Biochemist: The target is a DUF1844 domain-containing protein from a hydrothermal vent metagenome.

Target sequence: MSTEKTEDTEDLLKDSGSARGVNLGADEGSVDDTLPAPEFTTFIYSLSTTALMQMGEIDNPETNKKDKNYQLAKHTIDLLDMLKEKTKNNLTEEESKLMEGVLYDLRTCYCKIVG

Starting minibinder sequence: MKSKKERRAALRAALKAAKLRYKISKAVDKQYQKDVKAGTNLSIVGGLARGYPDLDELNRDTVRFNKSQVLILEALLA

The two are predicted to dock like this:
Amino acid sequence: MSTEKTEDTEDLLKDSGSARGVNLGADEGSVDDTLPAPEFTTFIYSLSTTALMQMGEIDNPETNKKDKNYQLAKHTIDLLDMLKEKTKNNLTEEESKLMEGVLYDLRTCYCKIVG
Amino acid sequence: MKSKKERRAALRAALKAAKLRYKISKAVDKQYQKDVKAGTNLSIVGGLARGYPDLDELNRDTVRFNKSQVLILEALLA
Repeated sequence: MSTEKTEDTEDLLKDSGSARGVNLGADEGSVDDTLPAPEFTTFIYSLSTTALMQMGEIDNPETNKKDKNYQLAKHTIDLLDMLKEKTKNNLTEEESKLMEGVLYDLRTCYCKIVG
Repeated sequence: MKSKKERRAALRAALKAAKLRYKISKAVDKQYQKDVKAGTNLSIVGGLARGYPDLDELNRDTVRFNKSQVLILEALLA
């Protein structure tokens, strides 16, 4: 006779015992299955929100302060602009809308601050 | 290939940056949810790229992506 469910219940959390391929969905546990595919949109959005933090619109969550650095914010915006140029004609419609939207918002915010 | 020591130092620096991006993405998502609940105009933070078709999905996916990067880097350093 076999064990019914004991191994199933505990295996998901403990017996895999590895930090490798952390059990994000508890499906098959393949390395490829446990990681979201790289997404251009999430990368761009994450970089853009970093620029907002550098402009003081978001408190730095590590310090709980407005750790403003307008020079670094400008650099981040310029980086996004360079990425837009380098990806010209290679973006989906959705990705293109994101690039246009974040750059408009960040430039608008930056101009109001230093303006 | 870098030496073992250099590779671990690079991974620790990458982990620190990934943790910051993860925390920022959570703060942005929280502000977005707050703005939506309030039923008023989105703030500068919660409305970043407001012309994007599905800001809710974008915020959720960005938090998940950044969390996964932290978990991967922690696993590589364990």

Structural biologist: Every structure and binding outcome we discuss is computed rather than measured.

Biochemist: Does mutating binder Leu58 to Phe give the target a stronger partner than the starting design?

Structural biologist: No, a far weaker one is predicted. Leu58, in helix 2, rests against target Thr41 and Tyr45. With Phe, no reliable binding arrangement emerges, perhaps because the rigid ring fits poorly. The starting sequence remains our working design.

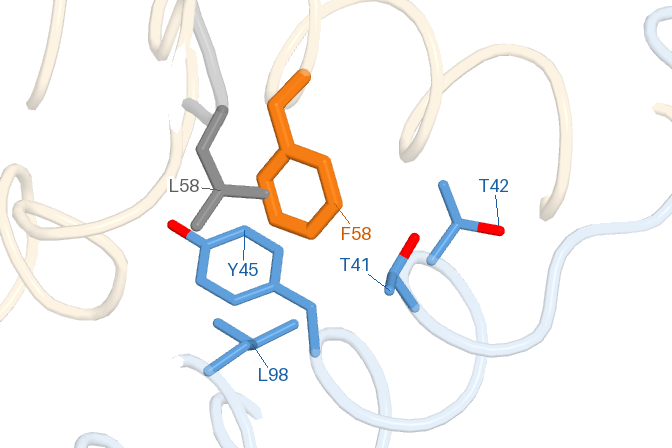
Leu58 to Phe, with the old side chain gray, the new one orange, and target Thr41, Thr42, Tyr45 and Leu98 blue. Dashes in these pictures mark polar contacts in a single prediction; some don't hold up in repeat predictions, and the text doesn't count them.

Biochemist: What does binder Leu48 to Lys do to the strength of the complex?

Structural biologist: It is predicted to weaken it. Leu48 reaches from the binder's loop to target Tyr45, Ser48, Thr49, Leu52, Val102, Asp105 and Leu106. Lys finds no lasting contact, probably because this largely nonpolar patch suits a charge poorly. The binder shifts, and its Ala49 loses a backbone hydrogen bond to target Asp105.

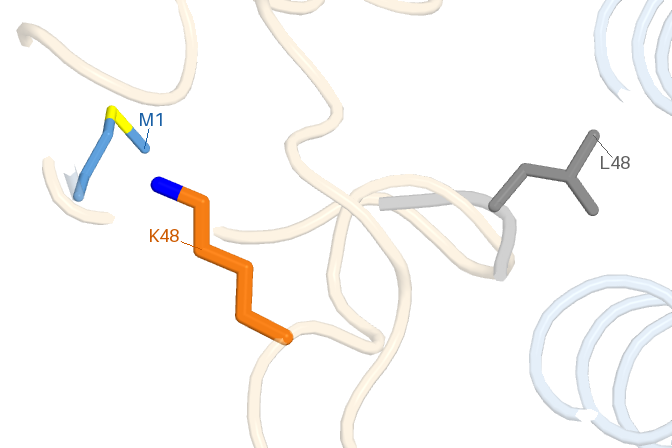
Leu48 to Lys, with the old binder overlaid on the new pose and target Met1 shown.

Biochemist: Does the design with Thr62 to Leu outperform the working design at binding?

Structural biologist: No, it is expected to underperform. Thr62, in helix 2, touches target Thr42, Tyr45 and Ser46, and Leu lets go of Thr42. The binder's loop gains some contacts but loses its hydrogen bond to target Asp105, so the extra bulk may disturb the fit further away.

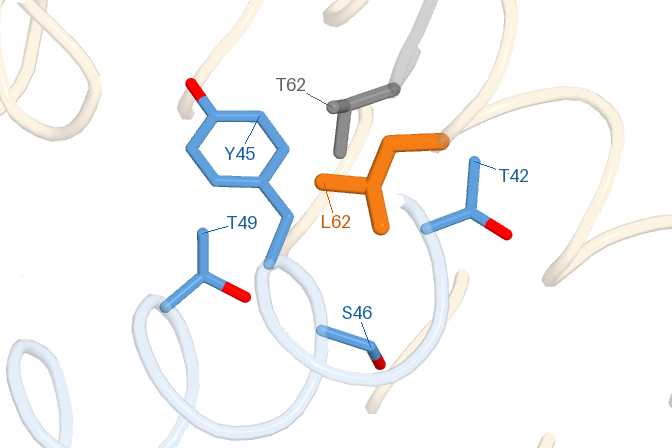
Thr62 to Leu beside target Thr42, Tyr45, Ser46 and Thr49.

Biochemist: Could you check whether Leu48 to Arg makes the binder a stronger partner?

Structural biologist: It makes a weaker one, by prediction. Arg contacts target Gly101 and Asp105, with a backbone hydrogen bond to the latter, but abandons leucine's nonpolar partners. The binder moves, and its Val45 leaves target Glu57 and Ile58. Together with Lys, this suggests that position 48 needs hydrophobic packing despite the nearby acid.

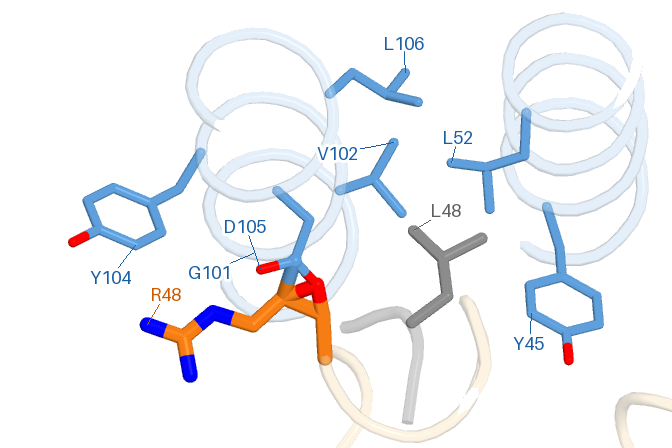
Leu48 to Arg among target Tyr45, Leu52, Gly101, Val102, Asp105 and Leu106.

Biochemist: How does binder Arg21 to Leu affect the strength of the complex?

Structural biologist: Nothing notable is predicted, so Arg stays. Either side chain at this helix 1 position only grazes target Ser46 and Thr50, which may explain the indifference. Binder Thr62 loses touch with target Ser46 at no evident cost.

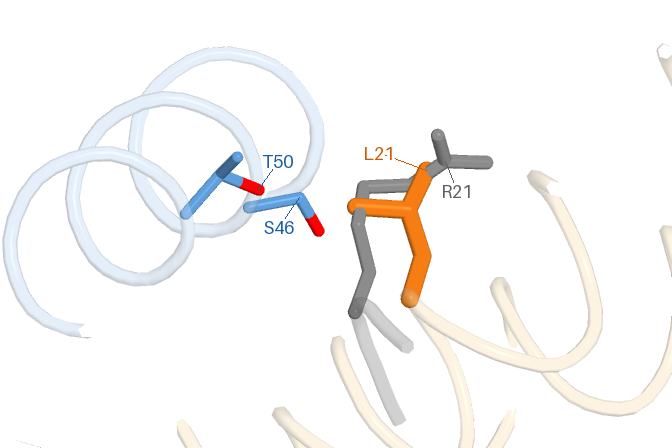
Arg21 to Leu near target Ser46 and Thr50.

Biochemist: Does the Leu58 to Trp design bind better than the working design?

Structural biologist: No, its computed binding is far worse. Where leucine fits against target Thr41 and Tyr45, Trp leaves the binder without a dependable placement. As with Phe, I suspect an aromatic ring is too bulky here.

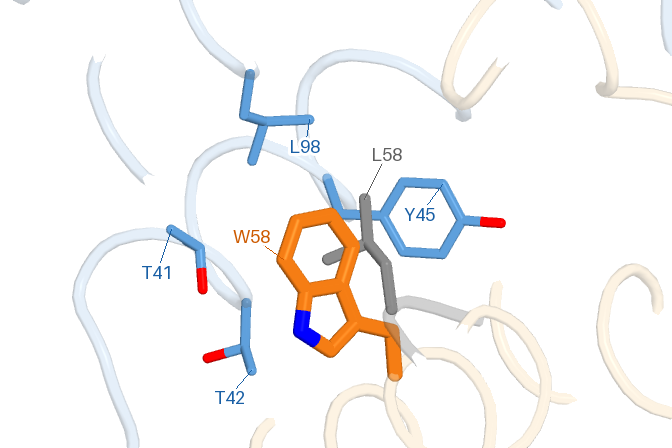
Leu58 to Trp beside target Thr41, Thr42, Tyr45 and Leu98.

Biochemist: Do Val28 to Phe, Ile44 to Lys and Val45 to Ala together make the binder a stronger partner?

Structural biologist: No, the prediction is a weaker one. In helix 1, Phe28 extends valine's contact with target Thr49 to Tyr45, Leu52 and Ile58. In the loop, Lys44 stays peripheral, while Ala45 gives up valine's hold on target Glu57 and Ile58. The binder also shifts. Lost loop packing may outweigh the gains, but no mutation is isolated.

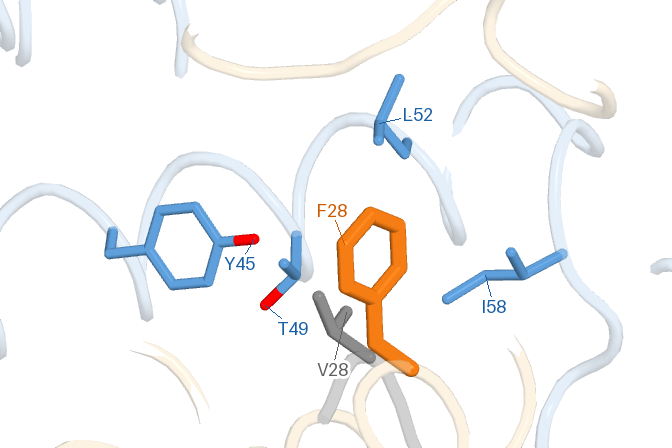
Val28 to Phe with target Tyr45, Thr49, Leu52 and Ile58.

Biochemist: What does binder Leu58 to Gly do to the complex?

Structural biologist: It greatly weakens predicted binding, and no trustworthy pose remains. Gly has no side chain to lay against target Thr41 and Tyr45, and it tends to loosen helices. Too little bulk seems as harmful here as too much.

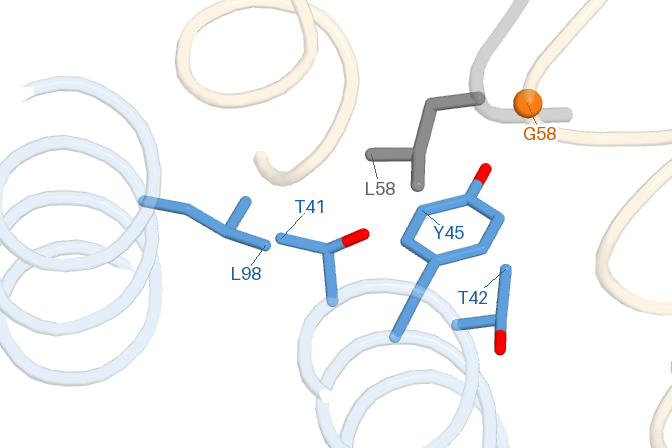
Leu58 to Gly beside target Thr41, Thr42, Tyr45 and Leu98.

Biochemist: Does a design with Ile24 to Thr, Leu58 to Glu and Ala75 to Leu outperform the working design?

Structural biologist: No, it is predicted to underperform badly, with its placement unresolved. Ile24, in helix 1, normally meets target Thr49, Met53 and Pro61, while Ala75, in helix 2, only skims target Ala19. A smaller, polar residue at 24 and a charge at 58 could each spoil packing, though their effects can't be separated.

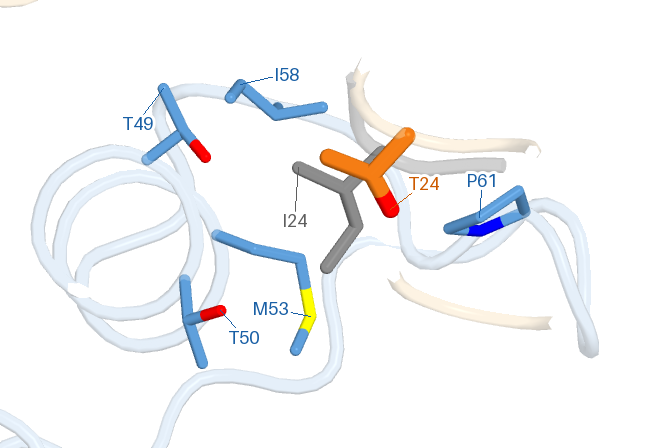
Ile24 to Thr, overlaid on the earlier design's pose, with target Thr49, Met53 and Pro61.

Biochemist: Is the binder a stronger partner with Leu20 to Met?

Structural biologist: No, it is modelled as an equivalent one. Leu20, in helix 1, leans on target Pro61, and the longer Met also reaches Glu62. That added contact with a target loop apparently offers little, and Leu is retained.

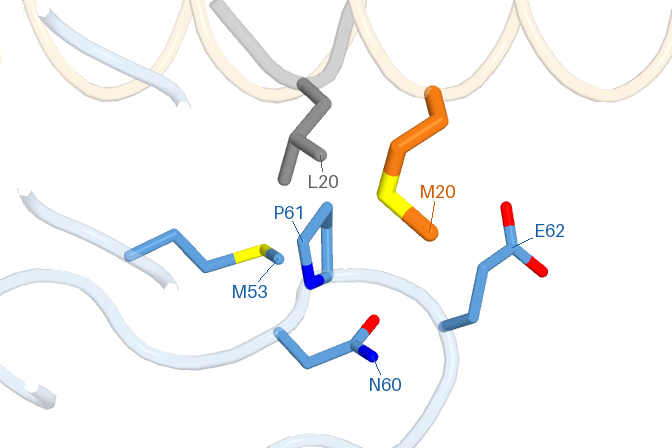
Leu20 to Met near target Met53, Asn60, Pro61 and Glu62.

Biochemist: What happens to the strength of the complex with binder Lys23 to His?

Structural biologist: Nothing notable, by prediction. This helix 1 residue keeps target Pro61 but loses its packing and salt bridge with Glu62. The binder shifts, bringing its Tyr22 and Lys67 into contact with target Leu12, which might compensate. The working design is still the starting sequence.

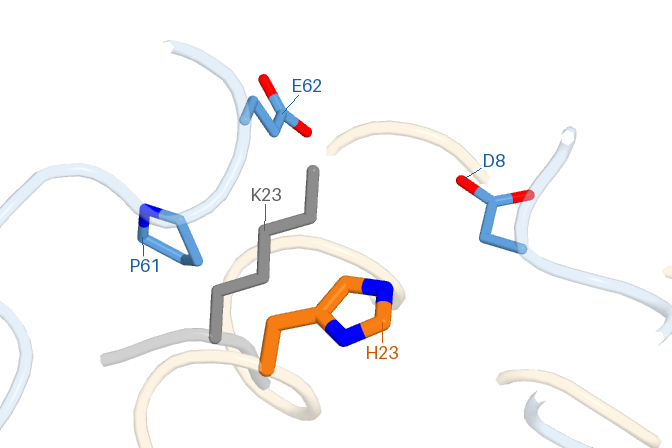
Lys23 to His with target Asp8, Pro61 and Glu62.

Biochemist: Does a design combining Ala27 to Lys, Leu58 to Met and Ile72 to Glu outperform it?

Structural biologist: Yes, it is predicted to bind better, and it becomes the working design. In helix 1, Ala27 hardly reaches target Ile58, whereas Lys lies against Ile58 and Pro61. Binder Met58 keeps target Thr41 and Tyr45 and adds Thr42 and Leu98, plausibly because a flexible nonpolar chain fits where rings cannot. Position 72, in helix 2, has no consistent contact either way. The binder resettles, its Leu55 gaining target Tyr45 and its Leu48 losing target Val102. The credit belongs to the combination.

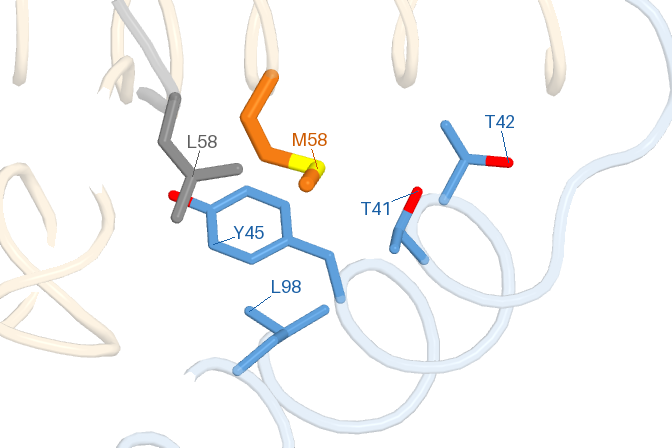
Leu58 to Met beside target Thr41, Thr42, Tyr45 and Leu98.

Biochemist: On that binder, do Lys23 to Tyr, Val28 to Ile and Asn59 to Met give the target a stronger partner?

Structural biologist: No, a much weaker one is expected, with no convincing pose. Tyr cannot form lysine's salt bridge to target Glu62, and Ile adds bulk beside target Thr49. In helix 2, Met removes the amide through which Asn59 hydrogen bonds to target Tyr45. Any of these could contribute.

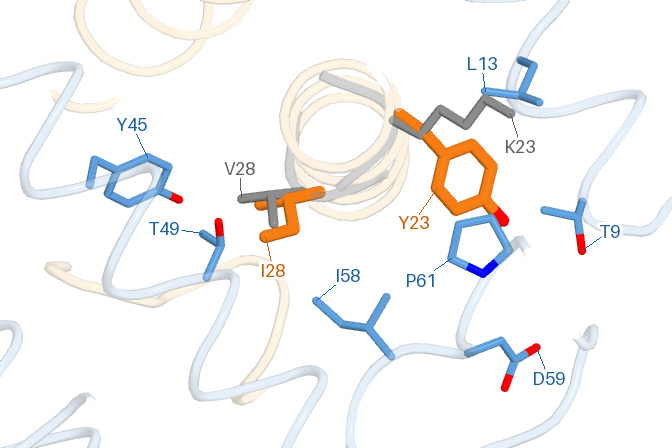
Lys23 to Tyr and Val28 to Ile, with target Tyr45, Thr49, Ile58 and Pro61.

Biochemist: What do binder Lys23 to Arg, Lys30 to Pro and Phe65 to Asp do to the complex?

Structural biologist: They sharply weaken computed binding and leave the pose uncertain. Arg preserves the charge facing target Glu62. Lys30 has no regular target contact, but proline could disrupt helix 1. In helix 2, Asp puts a charge where Phe65 meets target Pro38 and Thr42. Pro and Asp are plausible causes, though neither is isolated.

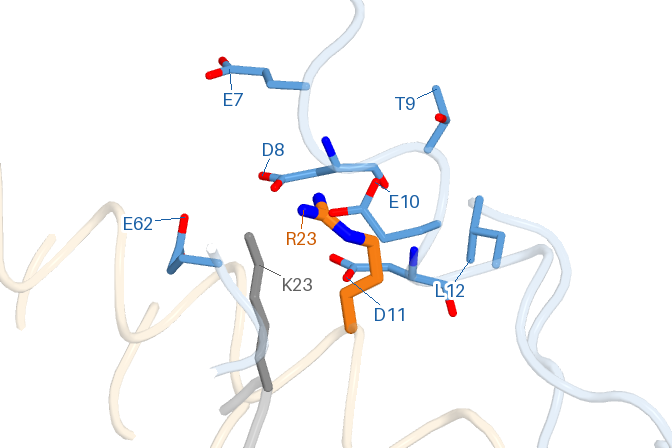
Lys23 to Arg, overlaid on the earlier design's pose, with target Glu7 through Leu12 and Glu62.

Biochemist: Does the design with Arg21 to Gln, Lys26 to Arg and Pro53 to Ile outperform the working design?

Structural biologist: No, its predicted binding falls far short. Gln21 gains a hydrogen bond to target Thr50, and position 26, in helix 1, stays unengaged. Loop residue Pro53 brushes target Glu94, while Ile holds no contact. The binder shifts, its Ile44 leaving target Asp105 and its Val45 leaving Glu57 and Ile58. Proline's rigidity may help shape that loop, although the other mutations cloud the inference.

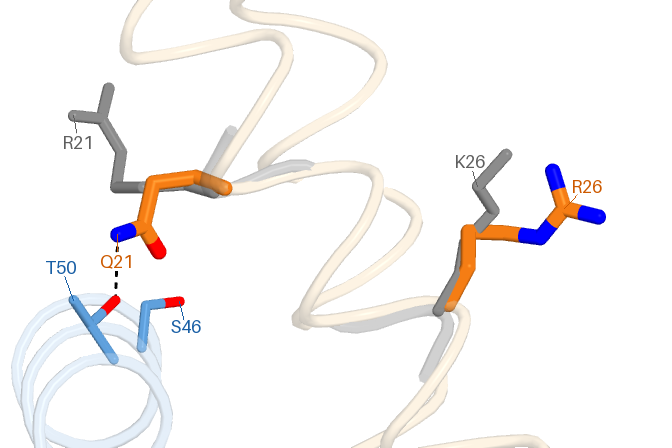
Arg21 to Gln and Lys26 to Arg, with the old binder overlaid on the new pose and target Ser46 and Thr50 shown.

Biochemist: Could you check whether Val28 to Leu, Pro53 to Gln and Asp61 to Gln make the binder a stronger partner?

Structural biologist: The prediction is a far weaker one. Leu28 keeps target Thr49 and adds Ile58, but the binder moves and its Lys27 loses target Ile58 and Pro61. Gln53 makes no stable contact, and position 61, in helix 2, still only grazes target Thr42. Leu28 may compete with Lys27, or the loop may again miss its proline.

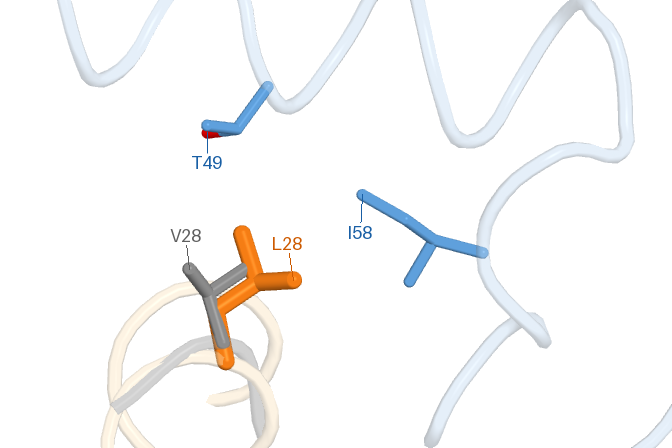
Val28 to Leu, with the old binder overlaid on the new pose, beside target Thr49 and Ile58.

Biochemist: What does binder Phe65 to Ala do to the strength of the complex?

Structural biologist: It is predicted to strengthen it, so Ala65 joins the working design. Phe touches target Pro38 and Thr42, while Ala keeps only Thr42, and the pose adjusts. The contacts don't explain the gain, though removing the ring might let helix 2 settle more comfortably.

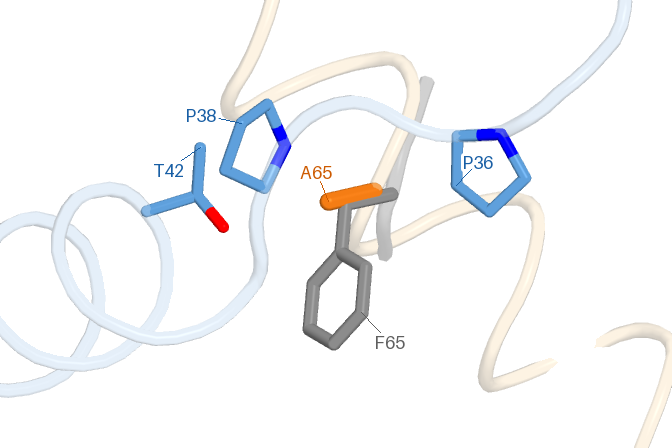
Phe65 to Ala near target Pro36, Pro38 and Thr42.

Biochemist: Does a design with Val45 to Pro outperform this working design?

Structural biologist: No, it is expected to bind far worse. Val45 sits against target Glu57 and Ile58, whereas Pro merely skims Leu52 and Asp105. The binder shifts, and its Leu48 loses target Ser48 and Thr49. Proline's restricted backbone probably reshapes the loop, so Val stays.

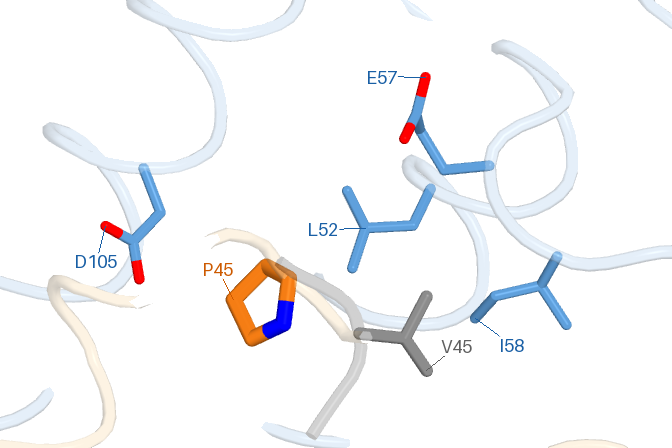
Val45 to Pro with target Leu52, Glu57, Ile58 and Asp105.

Biochemist: Which design is best overall?

Structural biologist: The one carrying Ala27 to Lys, Leu58 to Met, Phe65 to Ala and Ile72 to Glu. Its predicted binding is far better than the starting design's, and its interface is modelled with confidence.

Final sequence: MKSKKERRAALRAALKAAKLRYKISKKVDKQYQKDVKAGTNLSIVGGLARGYPDLDEMNRDTVRANKSQVLELEALLA

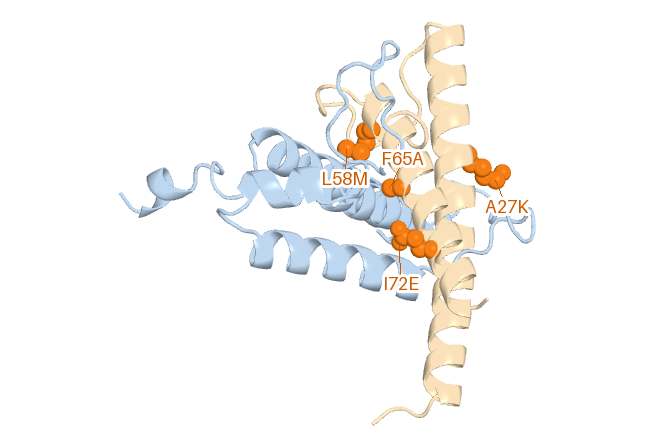
The whole final complex, with the target pale blue, the binder pale orange, and side chains that differ from the start as orange spheres.

Biochemist: So what does this target want from a binder?

Structural biologist: The predictions favor moderately sized nonpolar side chains around target Tyr45. Binder position 58 suits Leu or Met, while Phe, Trp and Gly each fare very poorly. Along the same helix, they prefer Thr over Leu at 62 and Ala over Phe at 65. Binder Asn59 and Asn66 supply hydrogen bonds to target Tyr45 and Ser46, though their individual value is unknown.

In the binder's loop, the predictions favor hydrophobic Leu48 and Val45, with the Ala49 backbone bonded to target Asp105. In helix 1, binder Ile24, Lys27 and Val28 cover target Thr49, Met53, Ile58 and Pro61, although evidence for them comes only from combined mutations. Binder positions 20, 21 and 23 appear more tolerant.

They argue against a positive charge at binder position 48 and proline at 45, and more tentatively against a charge at 58, enlarging Val28 or replacing Pro53. New contacts elsewhere seem a poor trade for disturbing the loop's grip on the target.